Variants of a minibinder against staphopain B

A catalytic cysteine lay within the binding site on staphopain B, a protease from Staphylococcus aureus. All structures and effects on binding here were computed, so they are plausible estimates rather than measurements.

Target sequence: DQVQYENTLKNFKIREQQFDNSWCAGFSMAALLNATKNTDTYNAHDIMRTLYPEVSEQDLPNCATFPNQMIEYGKSQGRDIHYQEGVPSYNQVDQLTKDNVGIMILAQSVSQNPNDPHLGHALAVVGNAKINDQEKLIYWNPWDTELSIQDADSSLLHLSFNRDYNWYGSMIGY

Starting 89-residue binder: GLEEAVREIEELLEEVKRDHGAKSYKISVYDEDGFRVIAVIVDIPDEDQAYKAFIRLNALKKRIERENPGIQVRFRNPETENPFNVLFQ

In silico complex, binder last:
């Protein structure tokens, strides 16, 4: 493969991995804030504890996140977060990433059954690239220890463990 | 197995109705992507109560999935058009 262009959040690092808890948004926000603030002080546990200050340590792994909490947490950390429907364009990701602005993916599991409640999953955009003349987005799925690359013109995420999700929206501003 | 998992979920959902003000729930079972899926839609109007209820529901989901690797449990509120009514886990 020929990498013709690559642009990523300068300080993005994978420091954690989601395992047996409901903290995908916590992991994603921690990674994005660490990158855009050039620090290493955020982690999923502390973010989830902030969202649920009175929940026992035994129950905290069962706490999940609603989108309003994502916005409120960002604001508490000095970030003005806004929701944008769909997948940001390749050029938008390029500009936001160059400006050191974090983007969180809001995705929903894909199912052919109309009664399926569509599980939500939050992931972190890391940047964009051009590979073999194809525009790609680079992201981190908190389940994984490596980055993933996807065609920029697709909203379908082929996640690990053979799980498909639809990237239906984005939280911009981390 | 599956039958006992559904029964445990239904019992907890009855508690959620009493403790957290859920108006209704629906349980569906189907096969998808190699899993037996237990899909649960539960209508909890009060957001603060929904947070509390989903802690309990997620605890049961994790135990069921751990004890039954072929079963997947999925919970959600009934409204799908509002992108802010999606629970991220």
């Amino acid at each position: 493969d020929q990498v013709q262009y690559e642009n990523t959040l300068k300080n993005f690092k994978i420091r954690e991995q989601q395992f047996d808890n409901s903290w995908c948004a916590g992991f994603s926000m921690a990674a994005l804030l660490n990158a855009t603030k050039n620090t290493d002080t955020y982690n999923a546990h502390d973010i989830m504890r902030t969202l649920y200050p009175e929940v026992s340590e035994q129950d905290l792994p069962n706490c999940a996140t609603f989108p309003n909490q994502m916005i409120e947490y960002g604001k508490s950390q000095g970030r003005d977060i806004h929701y944008q429907e769909g997948v940001p364009s390749y050029n938008q990701v390029d500009q936001l990433t160059k400006d050191n602005v974090g983007i969180m993916i809001l995705a929903q599991s894909v199912s052919q059954n109309p009664n399926d409640p569509h599980l939500g999953h939050a992931l972190a955009v890391v940047g964009n690239a051009k590979i073999n003349d194809q525009e790609k987005l680079i992201y981190w799925n908190p389940w994984d220890t490596e980055l993933s690359i996807q065609d920029a013109d697709s909203s379908l995420l082929h996640l690990s463990f053979n799980r498909d999700y639809n990237w239906y929206g984005s939280m911009i501003g981390y | 197995g599956l039958e006992e998992a559904v029964r445990e979920i239904e019992e907890l959902l009855e508690e959620v109705k009493r403790d957290h003000g859920a108006k209704s729930y629906k349980i569906s079972v189907y096969d998808e992507d190699g899993f037996r899926v237990i899909a649960v839609i539960v209508d909890i109007p009060d957001e603060d109560q929904a947070y509390k209820a989903f802690i309990r529901l997620n605890a049961l989901k994790k135990r069921i999935e751990r004890e039954n690797p072929g079963i997947q449990v999925r919970f959600r509120n009934p409204e799908t058009e509002n992108p802010f009514n999606v629970l991220f886990q």

The binder's C-terminal loop ran along the target's cleft, making backbone hydrogen bonds to target Gln18, Thr65 and Gly120. Its second helix lay against target Asn62 and Phe66, and its sheet faced the target loop from Asn113 to Leu119. Each mutant was compared with its parent, the best design up to that point.

S28F/Q72M scored below the starting design. Binder Ser28 and Gln72, both in the sheet, had only grazed target Asn115 and Arg163, respectively. The mutant could not be placed reliably on the target, leaving the decline unexplained.

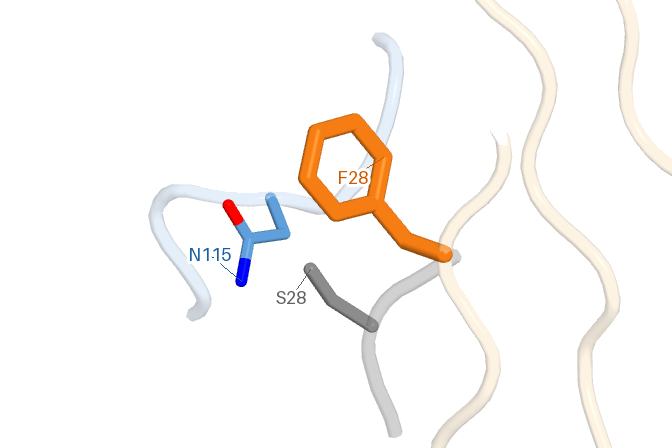
S28F beside target Asn115, with the old side chain gray, the new one orange and target residues blue. The close-ups each come from a single predicted structure, whose polar contacts are dashed; a bond that most other predictions lack is treated as absent in the text.

I55Q/Q89T was also a poorer predicted binder. In the second helix, binder Ile55 had rested against target Asp59 and Cys63, while the terminal Gln89 met target Gln18, Ser22 and Gly120. Losing hydrophobic packing or shortening the last side chain might have hurt, but the modelled complex was too uncertain to tell.

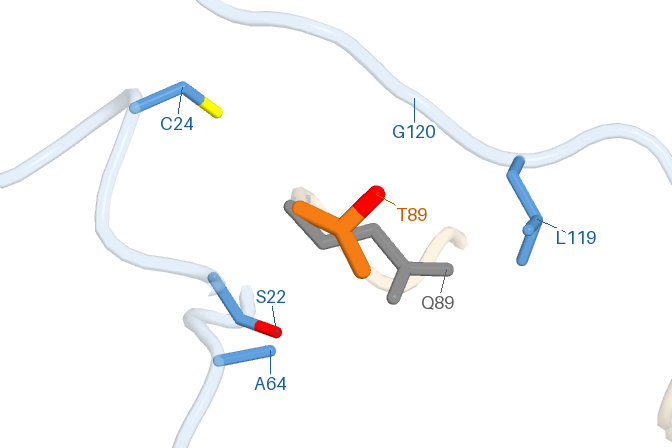
Q89T with target Ser22, Cys24, Ala64, Leu119 and Gly120.

Predicted affinity increased with Y30F/E47Q, which became the parent. Without its hydroxyl, the ring at binder position 30 lost a hydrogen bond to target Asp116 but still lay against that residue. In the helix, binder Gln47 met target Phe66, whereas the glutamate had only brushed target Asn68. A neutral amide may suit an aromatic neighbour better than a charge, though neither replacement was tested alone.

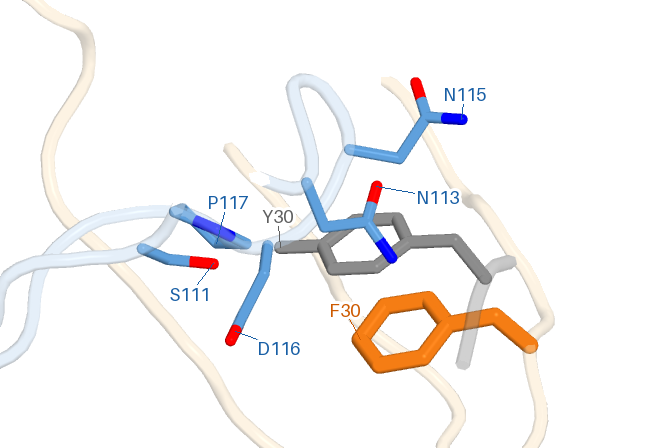
Y30F with target Asn113, Asn115, Asp116 and Pro117.

Q72E/R76G scored far above the parent and was carried forward. On the binder's third strand, Gln72 had lacked a steady partner, whereas Glu72 formed a salt bridge with target Arg163. Binder Gly76 gave up the arginine's hydrogen bond to the backbone of target Pro117 and most of its packing there and on Leu119. Removing a bulky cation and adding an anion may both have suited the surface around Arg163, but their shares could not be separated.

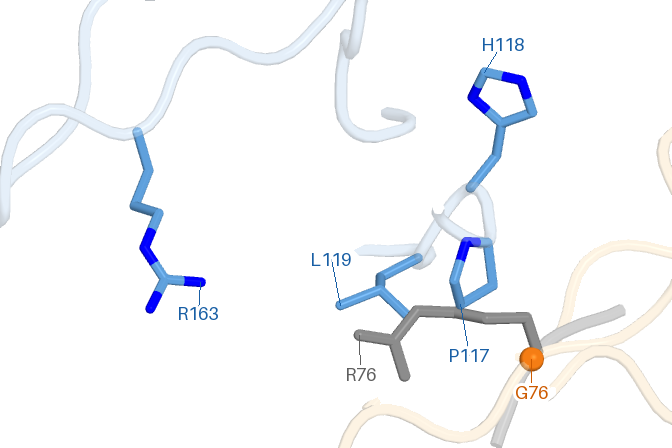
R76G with target Pro117, His118, Leu119 and Arg163.

F54E/F88Y was predicted to be deleterious. Binder Phe88 had filled a pocket lined by target Pro67, Met70, Leu106, Gly120, His121, Ala122 and Tyr168. Tyrosine lost touch with the last two, and the salt bridge to target Arg163 also disappeared. Helix position 54 of the binder only skimmed target Asn62 before and after, so its contacts offered no explanation.

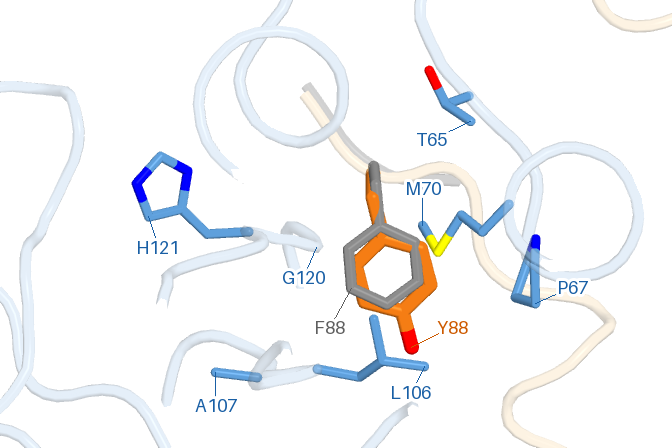
F88Y among target Thr65, Pro67, Met70, Leu106 and His121.

S28Y/N58H left predicted affinity about the same, and the parent was retained. Binder Tyr28 leaned on target Asn115 as the serine now did. In the helix, binder His58 preserved the asparagine's hydrogen bond to target Ser22 but not the one to the backbone of target Asn62, suggesting that another polar side chain could serve.

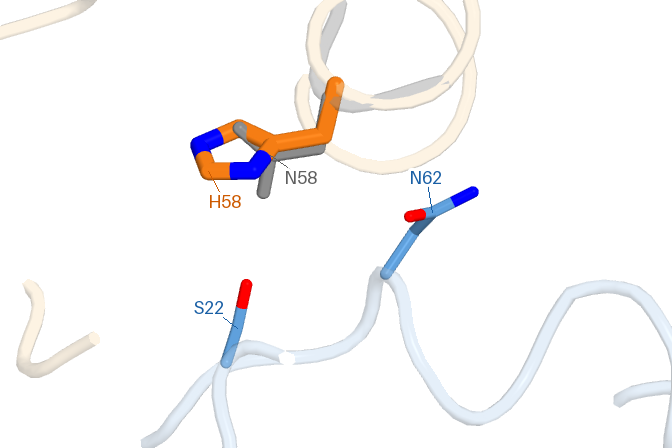
N58H with target Ser22 and Asn62.

P83I/F88Y scored level with the parent and was set aside. In the binder's loop, Ile83 kept the proline's contact with target Tyr83 but lost its packing and backbone hydrogen bond with target Tyr168. Binder Tyr88 sat as it had in F54E/F88Y, hinting that the earlier decline came from F54E or from that combination.

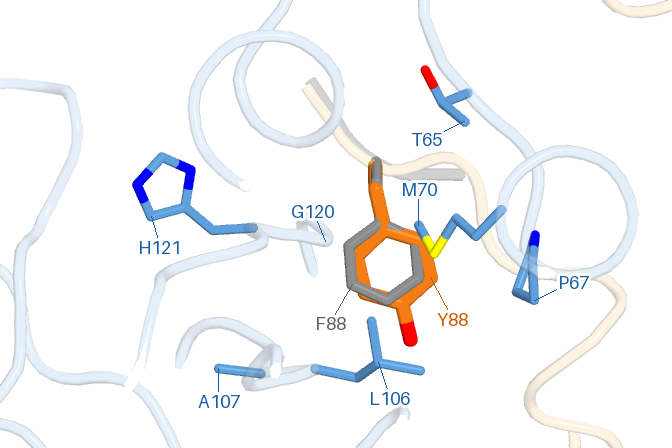
F88Y with target Pro67, Met70, Leu106, Ala107 and Gly120.

E72W/F88L was predicted to be neutral and was not kept. Binder Leu88 reached all the phenylalanine's pocket partners except target Tyr168. Binder Trp72 could not maintain the salt bridge to target Arg163, but binder Glu32 took it over, which may have masked the loss.

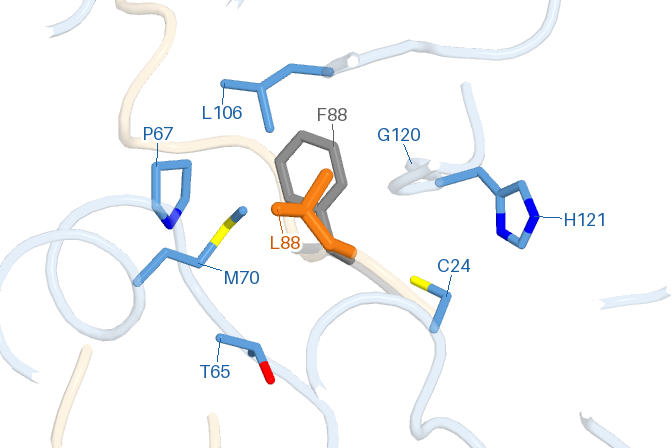
F88L among target Cys24, Thr65, Pro67, Met70, Leu106 and His121.

F84M alone made little difference to predicted affinity, so the parent stood. In the binder's loop, methionine retained the ring's contacts with target Pro67, Asn68 and Met171 while losing Ile71 and Tyr83. Partial coverage of this largely hydrophobic patch apparently sufficed.

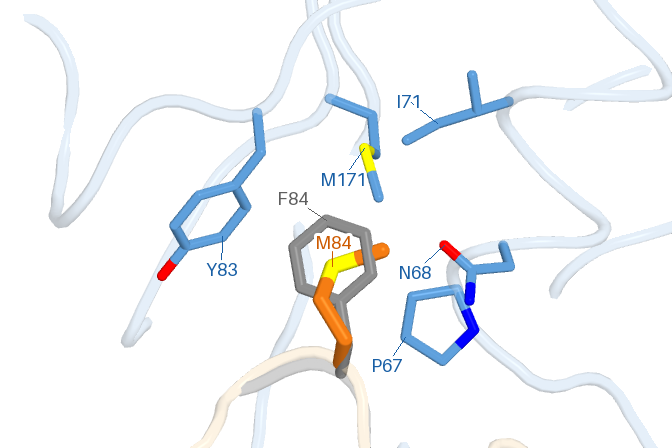
F84M with target Pro67, Asn68, Ile71, Tyr83 and Met171.

With F30T/F84M, predicted affinity decreased. Binder Met84 behaved as it had alone, which pointed to the other replacement. Binder Phe30 had lain against target Asn113 and Asp116, whereas threonine scarcely reached Asn113, probably being too short to span the gap from sheet to target loop.

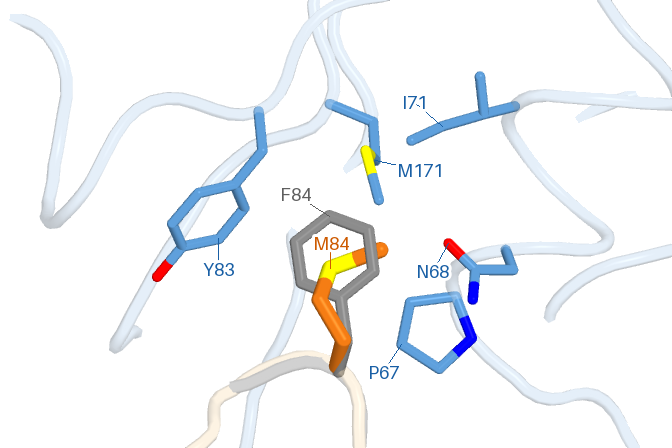
F84M, here paired with F30T, against target Pro67, Asn68, Ile71, Tyr83 and Met171.

Y51K/N85D was expected to enhance affinity and became the parent. Binder Tyr51 had by now been touching only target Tyr52, while lysine extended from the helix to target Phe66 and Gln69 as well. Its flexible chain may have fitted better along the aromatic rings. Loop position 85 of the binder stayed at the fringe of target Phe66, although a contribution from its new charge could not be excluded.

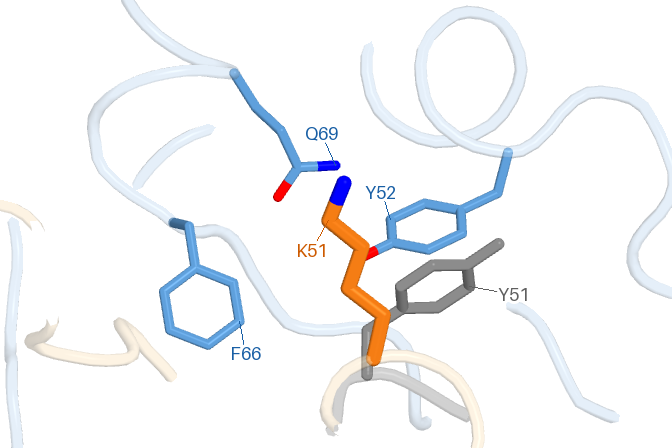
Y51K with target Tyr52, Phe66 and Gln69.

N77L gave a slightly better predicted binder and was kept. The binder's loop asparagine had hardly reached target Phe66, whereas leucine settled against the ring. This added hydrophobic contact was the likely source of the gain, though binder Lys62 lost a hydrogen bond to the backbone of target Pro61.

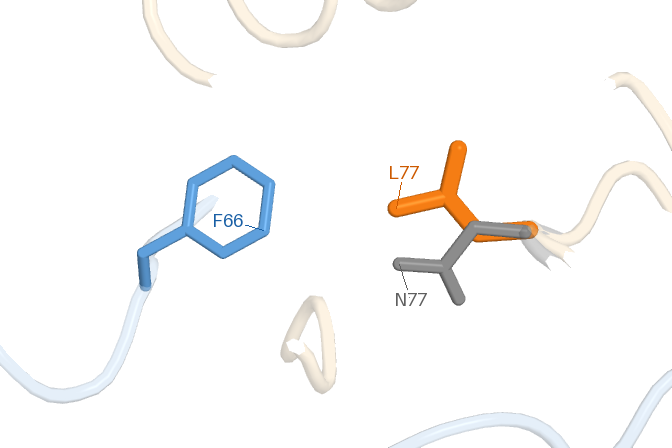
N77L beside target Phe66.

L77E scored about the same as this parent, so leucine stayed. Glutamate largely withdrew from target Phe66, while binder Glu79 gained a hydrogen bond to target His118. Perhaps that bond compensated, or the leucine contact was worth little to begin with.

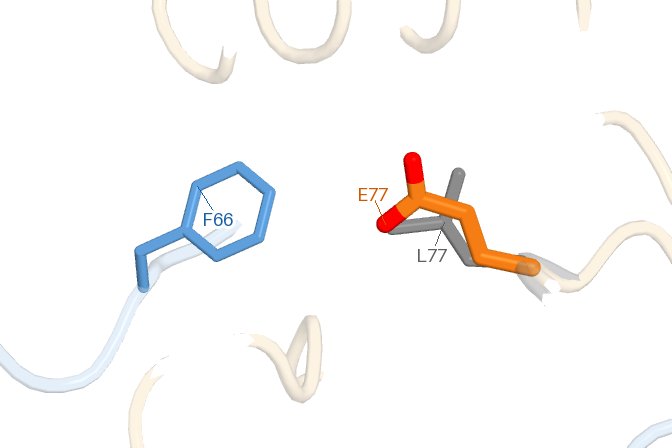
L77E beside target Phe66.

Predicted affinity was essentially unchanged by F88M, which was not adopted. Binder Met88 kept the backbone hydrogen bond to target Thr65 and every pocket contact except target Pro67, suggesting that the pocket did not require an aromatic ring.

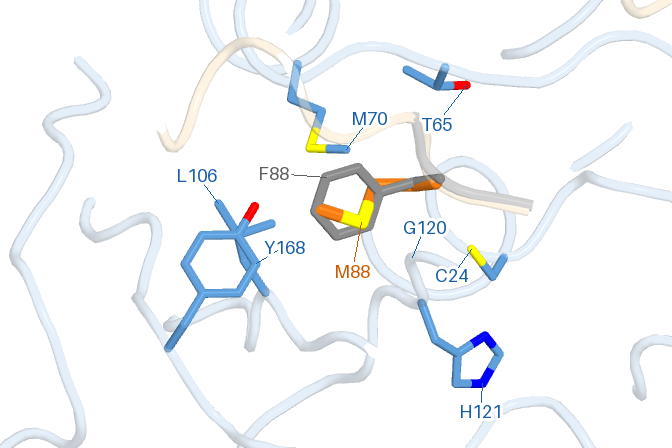
F88M among target Thr65, Met70, Leu106, His121 and Tyr168.

The best design overall was Y30F/E47Q/Y51K/Q72E/R76G/N77L/N85D, a far better predicted binder than the start, with a confidently modelled interface.

Final sequence: GLEEAVREIEELLEEVKRDHGAKSYKISVFDEDGFRVIAVIVDIPDQDQAKKAFIRLNALKKRIERENPGIEVRFGLPETENPFDVLFQ

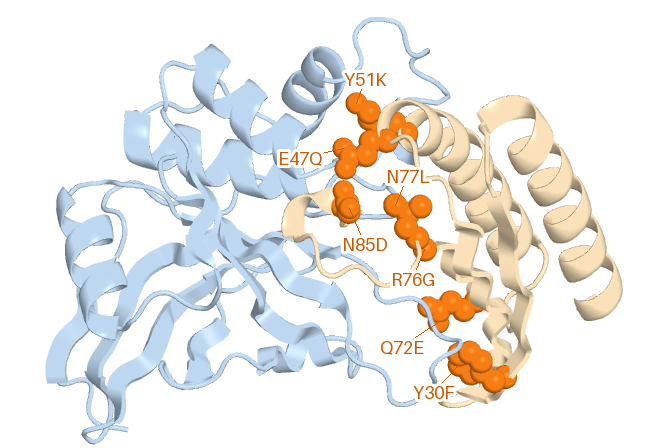
The final complex, with the target pale blue, the binder pale orange and side chains that differ from the start as orange spheres.

The predictions favored a binder whose C-terminal backbone paired with target Thr65 and Gly120, with hydrophobic side chains at binder positions 84 and 88. Phenylalanine or methionine served at either, and leucine was tolerated at 88. Around target Phe66, they favored binder Gln47 and Lys51, each introduced alongside another replacement, and marginally preferred leucine to asparagine at 77. Further along the helix, binder Ile55 supplied packing, and polar residues at 58 and 62 supplied hydrogen bonds.

On the binder's sheet, the predictions favored an aromatic ring at 30 against target Asp116 and an acid within reach of target Arg163, with Glu72 and Gly76 together giving the largest gain. They argued against a short side chain such as threonine at binder position 30 and, less certainly, glutamate at 54. S28F/Q72M and I55Q/Q89T were disfavored as pairs, with no single replacement identifiable as the cause.